Designing a minibinder against a DinB family protein

The target was a DinB family protein from a Chloroflexota bacterium, or possibly one domain of it. Its binding site was a mostly helical surface, with small and nonpolar side chains flanked by charged ones. All structures and binding outcomes described here came from computational prediction, and none was measured.

Target sequence: MPLSGPALPAFETACELIERILAAADGLSADQLDAAPWDESSPLFVLATHAISATEWNFVQVLAGLEVDRSRQAEFDSRAASVSDPQGVLAERWGGARAAIESALAGLSDDAWEAPHYHMFMDKNLSGHELVCRALAHTAEHVGHAEMTRQWLDAQ

Starting binder, 93 residues: MSVLEKYNEFVKDVREEEGGLTLEEYAKFLKDEENRKRLISIREELNKALLENMGDKEKMIALLNAIGISMPVMRHSGVHELLPEDHRDYFIQ

Folding the sequences together gives this model.
């Protein structure tokens, strides 16, 4: 079902960004997915889990006003070592998030792009356009983090 | 000079100074306060350009690729502390 207006490029861009993070995680062992280059850095498994969940939250809850059951702490506590198929878990999680984002955008009225939306982490209202830009920028920052972490892993 | 040209010059300076673009080399480059200020300025221009180009996926991707370079090192180098207080949690959503 095709999206229209600003929703289409926003959705396609979000998909491209998340799928680059998943590609950065592809082919790695659980130990590699849980490795971090220094103490405060998040490993790839956490980055992917968090990026998927945060992207879904921004589009589905902040923009579209639909409730998302999210535990941000659980994202940062997640470990590839705790699951038998970490890449499969990430792919399944993304499949669900992608469908929810697409559905939320398909139901969005044109007015939502100009309306104010409260963003709790920024403690202010953003227009739909501003919100989407910041959500995509946040996802892109995690793409950069994930790709450079993979580069570091490949060099070990 | 366009924002993407400014970004490309920034990346070129990091590589020439450090011999490559790795997490460790980038973090070392950003220990210099002027380099940190330069990164923040470029990011502000990229965010503005992104908003101005919503609806154009090719331009959005190019700008978002440039935006992605900053996150891996901001906390490690202390760059996030130079952001306005209301932007410090931007990266932990």
């Amino acid at each position: 079902m095709p999206l229209s207006g600003p929703a289409l490029p926003a959705f396609e861009t979000a998909c491209e960004l998340i799928e680059r993070i998943l590609a950065a995680a592809d082919g790695l062992s659980a130990d590699q997915l849980d490795a971090a280059p220094w103490d405060e850095s998040s490993p790839l498994f956490v980055l992917a889990t968090h990026a998927i969940s945060a992207t879904e939250w921004n589009f589905v809850q902040v923009l579209a006003g639909l409730e998302v059951d999210r535990s941000r702490q659980a994202e940062f506590d997640s470990r590839a070592a705790s699951v038998s198929d970490p890449q499969g878990v990430l792919a399944e999680r993304w499949g669900g998030a992608r469908a929810a984002i697409e559905s939320a955008l398909a139901g969005l009225s044109d007015d939502a792009w100009e309306a104010p939306h409260y963003h709790m982490f920024m403690d202010k209202n953003l227009s739909g356009h501003e919100l989407v830009c910041r959500a995509l920028a946040h996802t892109a920052e995690h793409v950069g983090h994930a790709e450079m972490t993979r580069q570091w892993l490949d060099a070990q | 000079m366009s924002v993407l040209e400014k970004y490309n010059e920034f990346v070129k300076d990091v590589r020439e100074e450090e011999g490559g673009l790795t997490l460790e080399e980038y973090a070392k480059f950003l220990k210099d306060e002027e380099n940190r200020k330069r990164l923040i300025s470029i990011r502000e221009e990229l965010n503005k350009a992104l908003l101005e180009n919503m609806g154009d996926k090719e331009k959005m991707i190019a700008l978002l690729n440039a935006i992605g370079i900053s996150m891996p090192v901001m906390r490690h180098s202390g760059v996030h502390e130079l952001l306005p207080e209301d932007h410090r949690d931007y990266f932990i959503q």

At the outset, the binder's third helix lay against target C133, its fourth crossed L136, A137 and A140 toward M148, and its tail reached target R72 and H138. Each round applied swaps to the working design, the best one found up to that point.

1. The swaps were L23→I, G55→W and M71→N. Binder L23, in helix 2, had rested on target P37, W38 and M148, loop residue G55 had grazed P9, and M71 in helix 4 had lain against E141. The variant was a far poorer predicted binder and was discarded. W55 reached target G5 and P6, but I23 lost P37 and N71 found no lasting partner. Reduced nonpolar packing may have outweighed the new loop contact.

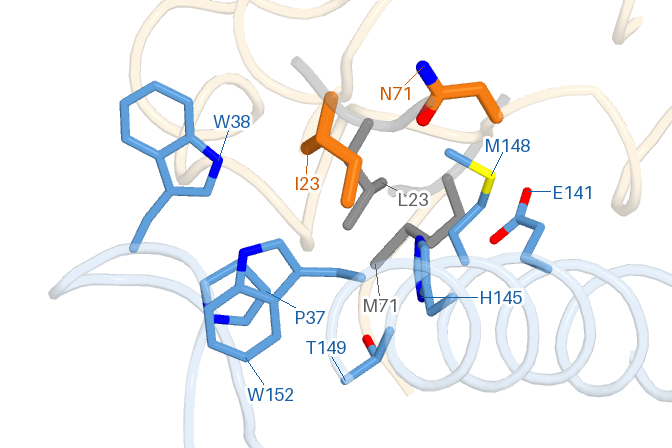
L23→I and M71→N beside target P37, W38, E141 and M148, with old side chains gray, new ones orange and target residues blue. Dashes in these pictures mark polar contacts in a single prediction; the discussion ignores those that don't recur across predictions.

2. This round combined L51→F, N65→V, I69→M and I92→L. Binder L51, in helix 3, had covered target H129, E130 and C133. In helix 4, N65 had hydrogen-bonded to target R20 and I69 had brushed M148, while tail residue I92 had a backbone hydrogen bond with target R72. A better predicted binder resulted, and it became the working design. F51 kept the same partners and M69 settled on target G144 and M148, although both hydrogen bonds disappeared. Fuller packing by the larger side chains plausibly made up the difference.

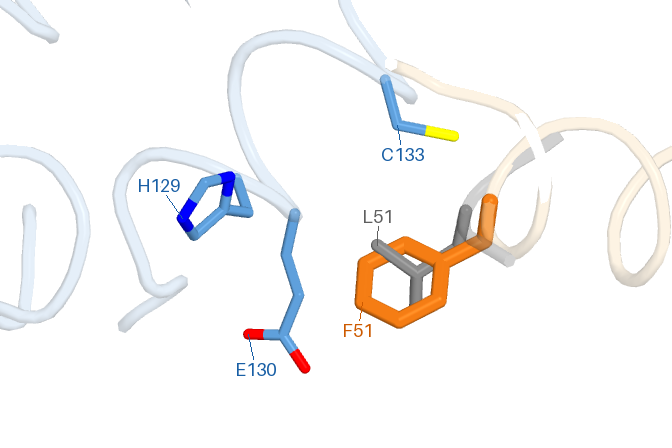
L51→F with target H129, E130 and C133.

3. K57→N was joined by F91→Y, L92→T and Q93→H near the C-terminus. Binder K57, in helix 4, had touched target E12 and formed a salt bridge with E16. F91 and L92 had made only glancing contacts, while Q93 had met target R72 and H138. This was a much poorer predicted binder, and it was dropped. It could not be placed reliably on the target, so no new contacts were available to explain the decline.

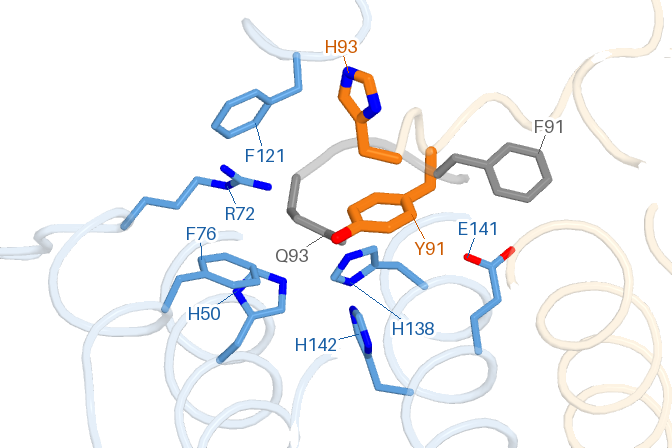
Q93→H and F91→Y, overlaid on the earlier design's pose, near target R72, F121, H138 and E141.

4. The single swap V65→D replaced a helix 4 valine that had only skimmed target R20. The variant proved a better predicted binder and was carried forward. D65 formed a salt bridge with R20, and binder H76 and F91 gained contacts with target W38 and R72, respectively. The arginine's charged tip probably suited a polar partner better than a hydrocarbon.

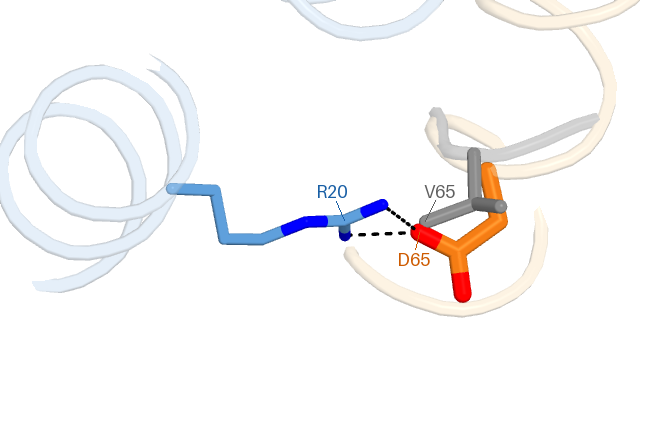
V65→D beside target R20.

5. Next came P72→L, P84→D and D89→S. Binder P72, in helix 4, had sat against target G144, H145 and M148, whereas loop residue P84 and helix 5 residue D89 had no persistent contacts. Together the swaps gave a better predicted binder, the new working design. L72 lay on target H145, D84 stayed free, and S89 touched target M122 and hydrogen-bonded to R134. Removing a proline may have steadied helix 4, though no swap was tested alone.

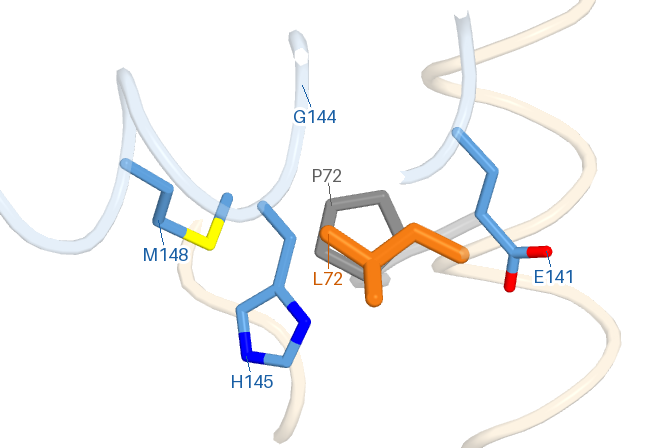
P72→L among target E141, G144, H145 and M148.

6. D65→N, D84→P and S89→D restored three starting residues. Binder D65 had paired with target R20, D84 had lacked a partner, and S89 had met target M122 and R134. The variant was a comparable predicted binder, so the working design stood. N65 hydrogen-bonded to R20, and D89 formed salt bridges with target K124 and R134. One set of polar contacts apparently substituted for another, which hinted that the retained L72 had mattered in round 5.

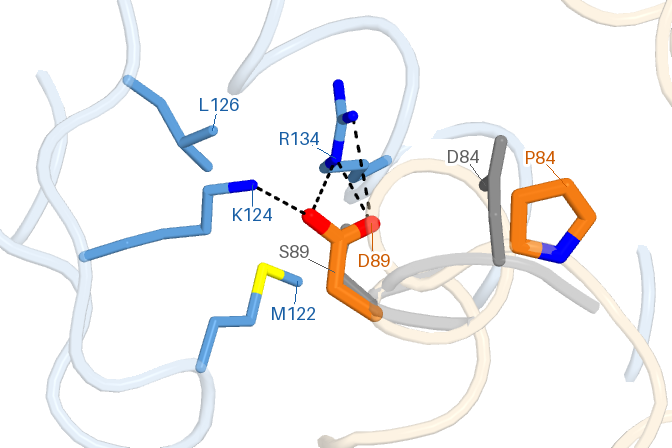
S89→D and D84→P with target M122, K124 and R134.

7. The swaps were M54→V, L64→F and L92→F. Binder loop residue M54 had touched target H129, V132 and C133, L64 in helix 4 had covered L136, A137 and A140, and L92 had leaned on M122. A far poorer predicted binder emerged and was set aside. V54 and F92 made only faint contacts. F64 additionally reached target T13, which binder M60 lost. Crowding by the ring and the shorter reach of valine were both possible causes.

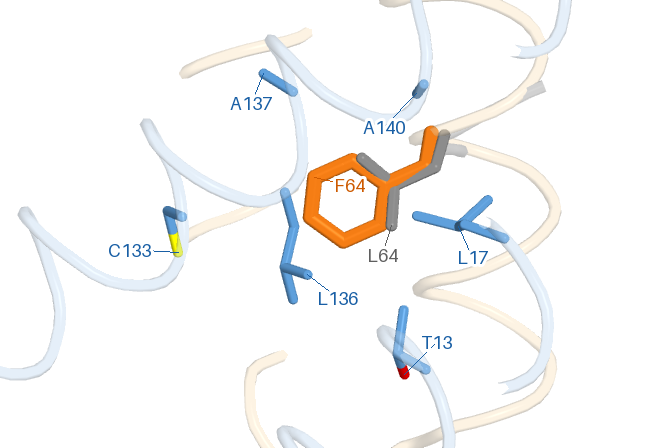
L64→F amid target T13, L136, A137 and A140.

8. Q93→D changed only the binder's terminal residue. The glutamine had hydrogen-bonded to target N58, made backbone hydrogen bonds with R72 and R134, and rested against M122 and H138. The swap made a poorer predicted binder and was not kept. D93 instead touched target H50 and formed a salt bridge with R72. That ion pair seemingly could not replace the network made by the longer, neutral amide.

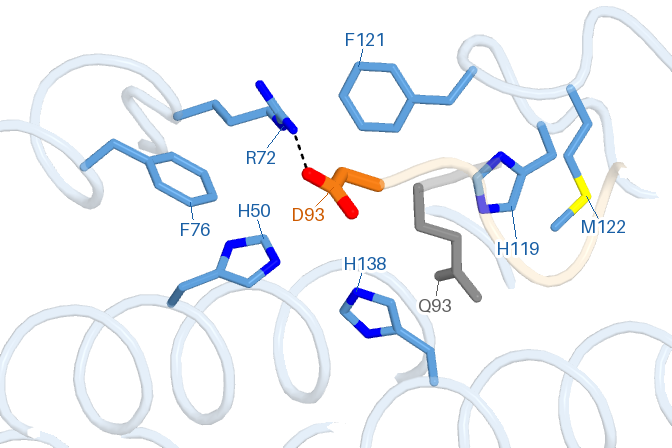
Q93→D with target H50, R72, M122 and H138.

9. This round brought K57→Y, M60→Y and I61→N to helix 4, and D86→R to helix 5. Binder K57 had paired with target E16, M60 had touched T13, and I61 had spanned T13, E16 and L17. D86 had bridged target K124 and R134. As a predicted binder the variant was far poorer, and it was rejected. No dependable pose was found, though lost salt bridges and an arginine facing positive charges could have contributed.

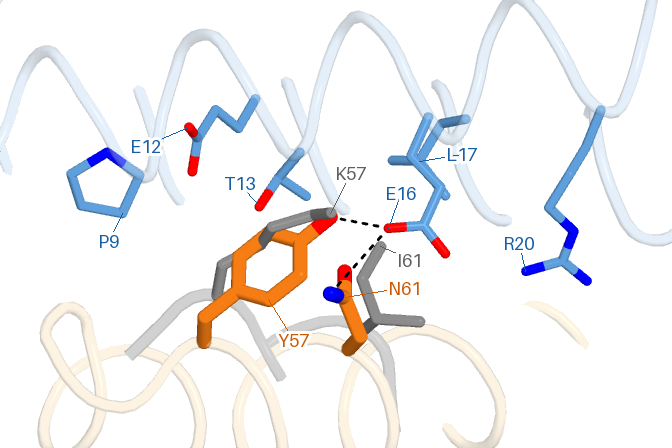
K57→Y and I61→N near target E12, T13, E16 and L17.

10. G55→Y, I61→H, G68→R and Q93→I were made together. Binder G55 had grazed target P9, and G68 in helix 4 had brushed A140 and E141. I61 had covered target T13, E16 and L17, and Q93 had held its hydrogen bonds. The result, a much poorer predicted binder, was abandoned. The binder shifted, Y55 reached target H129, and H61 hydrogen-bonded to target E16, which lost its bridge to K57. I93 lost the bond to target N58. R68 paired with target E147 but approached R20, so bulk and repulsion may have driven the shift.

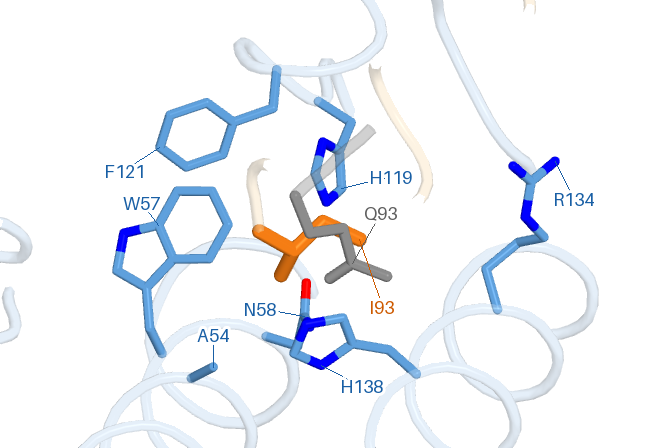
Q93→I with target W57, N58, H119 and H138.

11. The swaps were E34→K, F51→L and H87→Y. Of these binder residues only F51 had steadily engaged the target, at H129, E130 and C133. The variant was a poorer predicted binder, leaving the working design unchanged. L51 kept the same neighbors, and neither K34 in helix 3 nor Y87 in helix 5 acquired any. The contacts offered no clear explanation.

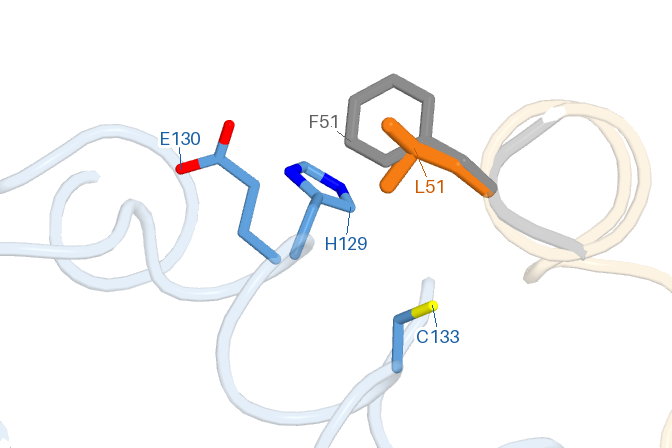
F51→L beside target H129, E130 and C133.

12. L50→S altered one helix 3 residue, a leucine that had pressed against target C133. This alone produced a far poorer predicted binder, and leucine stayed. The variant had no trustworthy placement on the target. Small, polar serine probably removed hydrophobic packing needed at the cysteine or within the binder's own fold.

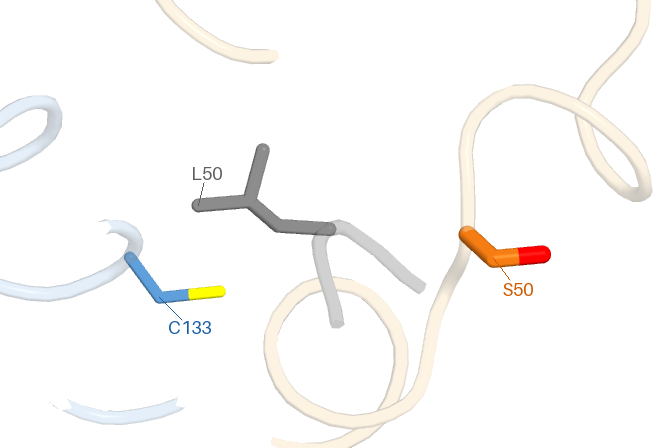
L50→S, overlaid on the earlier design's pose, next to target C133.

13. F51→L was combined with L82→E and S89→E. Binder F51 had covered target H129, E130 and C133, loop residue L82 had no regular partner, and S89 had met target M122 and R134. The combination was a poorer predicted binder and went no further. L51 lost E130, while E89 gained salt bridges with target K124 and R134. Together with round 11, this suggested a preference for the broader phenylalanine at 51, without isolating it.

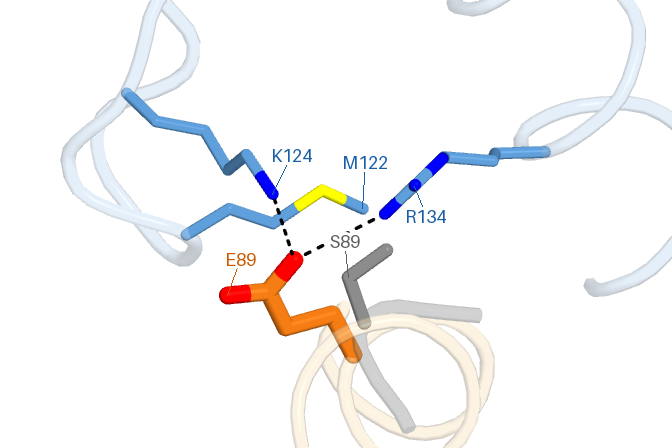
S89→E with target M122, K124 and R134.

14. The swaps were L21→V, I61→N and Q93→D. Binder loop residue L21 had skimmed target M148, I61 had spanned T13, E16 and L17, and Q93 had bonded with N58, R72 and R134. A poorer predicted binder followed and was not adopted. V21 lost touch with the target and N61 scarcely reached it. D93 this time kept target N58, R72 and H138, though not M122 or R134. Thinner packing at both 61 and 93 may have contributed.

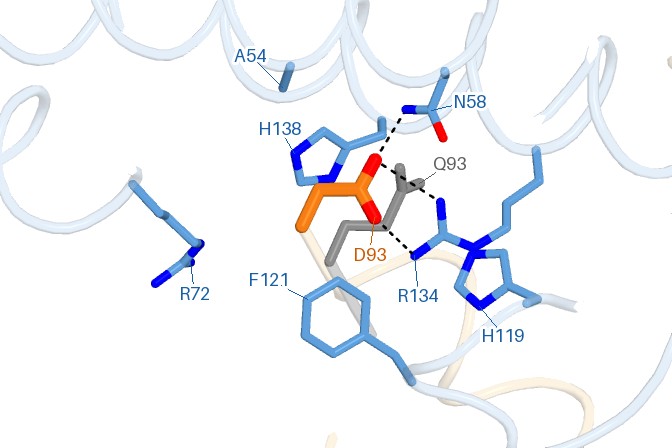
Q93→D among target N58, R72, R134 and H138.

15. K57→H, I61→H and R75→H in helix 4 accompanied L92→M. Binder K57 and R75 had formed salt bridges with target E16 and E141, respectively, I61 had lain across T13, E16 and L17, and L92 had touched M122. The variant was a far poorer predicted binder and was discarded. Both bridges vanished, H61 met only E16, and M92 made a backbone hydrogen bond with target R72. Histidine, being mostly uncharged, was probably a weak substitute opposite the glutamates.

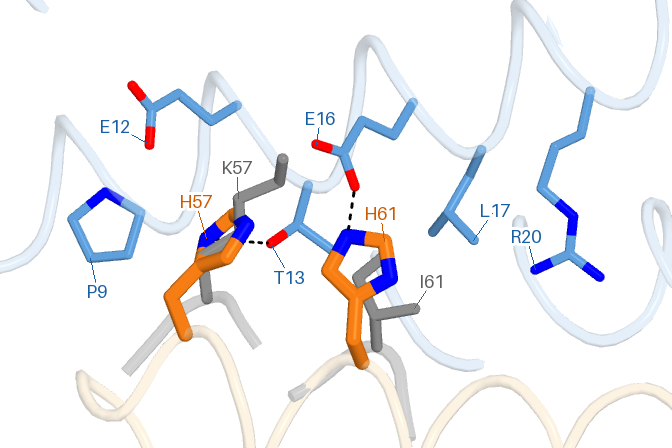
K57→H and I61→H with target P9, E12, T13, E16 and L17.

The best design overall was the one from round 5, a far better predicted binder than the start, with a confidently modelled interface. It carried L51→F, N65→D, I69→M, P72→L, P84→D, D89→S and I92→L.

Final sequence: MSVLEKYNEFVKDVREEEGGLTLEEYAKFLKDEENRKRLISIREELNKALFENMGDKEKMIALLDAIGMSMLVMRHSGVHELLDEDHRSYFLQ

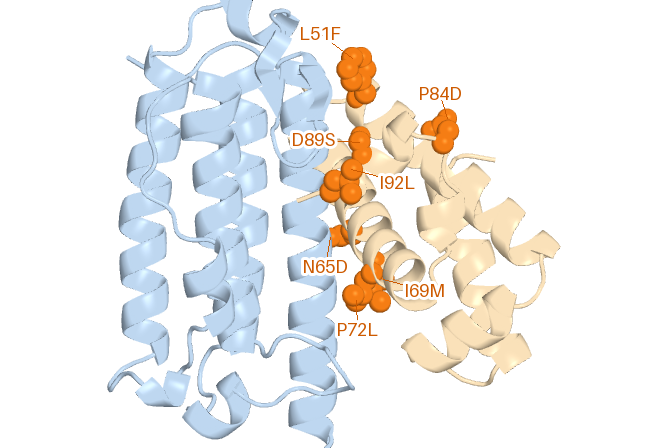
The final complex, with the target pale blue, the binder pale orange and side chains that differ from the start as orange spheres.

The predictions favored a hydrophobic center, with binder L50, F51 and M54 around target C133, and binder L64 over target L136, A137 and A140. Binder I61 extended this packing to target T13 and L17, and binder M69, M71 and L72 carried it toward H145 and M148. Of these positions, only 50 was tested alone.

At the rim, the favored design matched the target's charges, setting binder K57 and R75 against E16 and E141, and binder D86 against K124 and R134. Position 65 suited aspartate, or apparently asparagine, opposite target R20, and position 93 did best with a hydrogen-bonding glutamine. The predictions disfavored serine at 50 and aspartate at 93. Less certainly, because the swaps came in groups, they also argued against losing the positive charge at 57, placing polar residues at 61 and adding bulk at 64 or 68.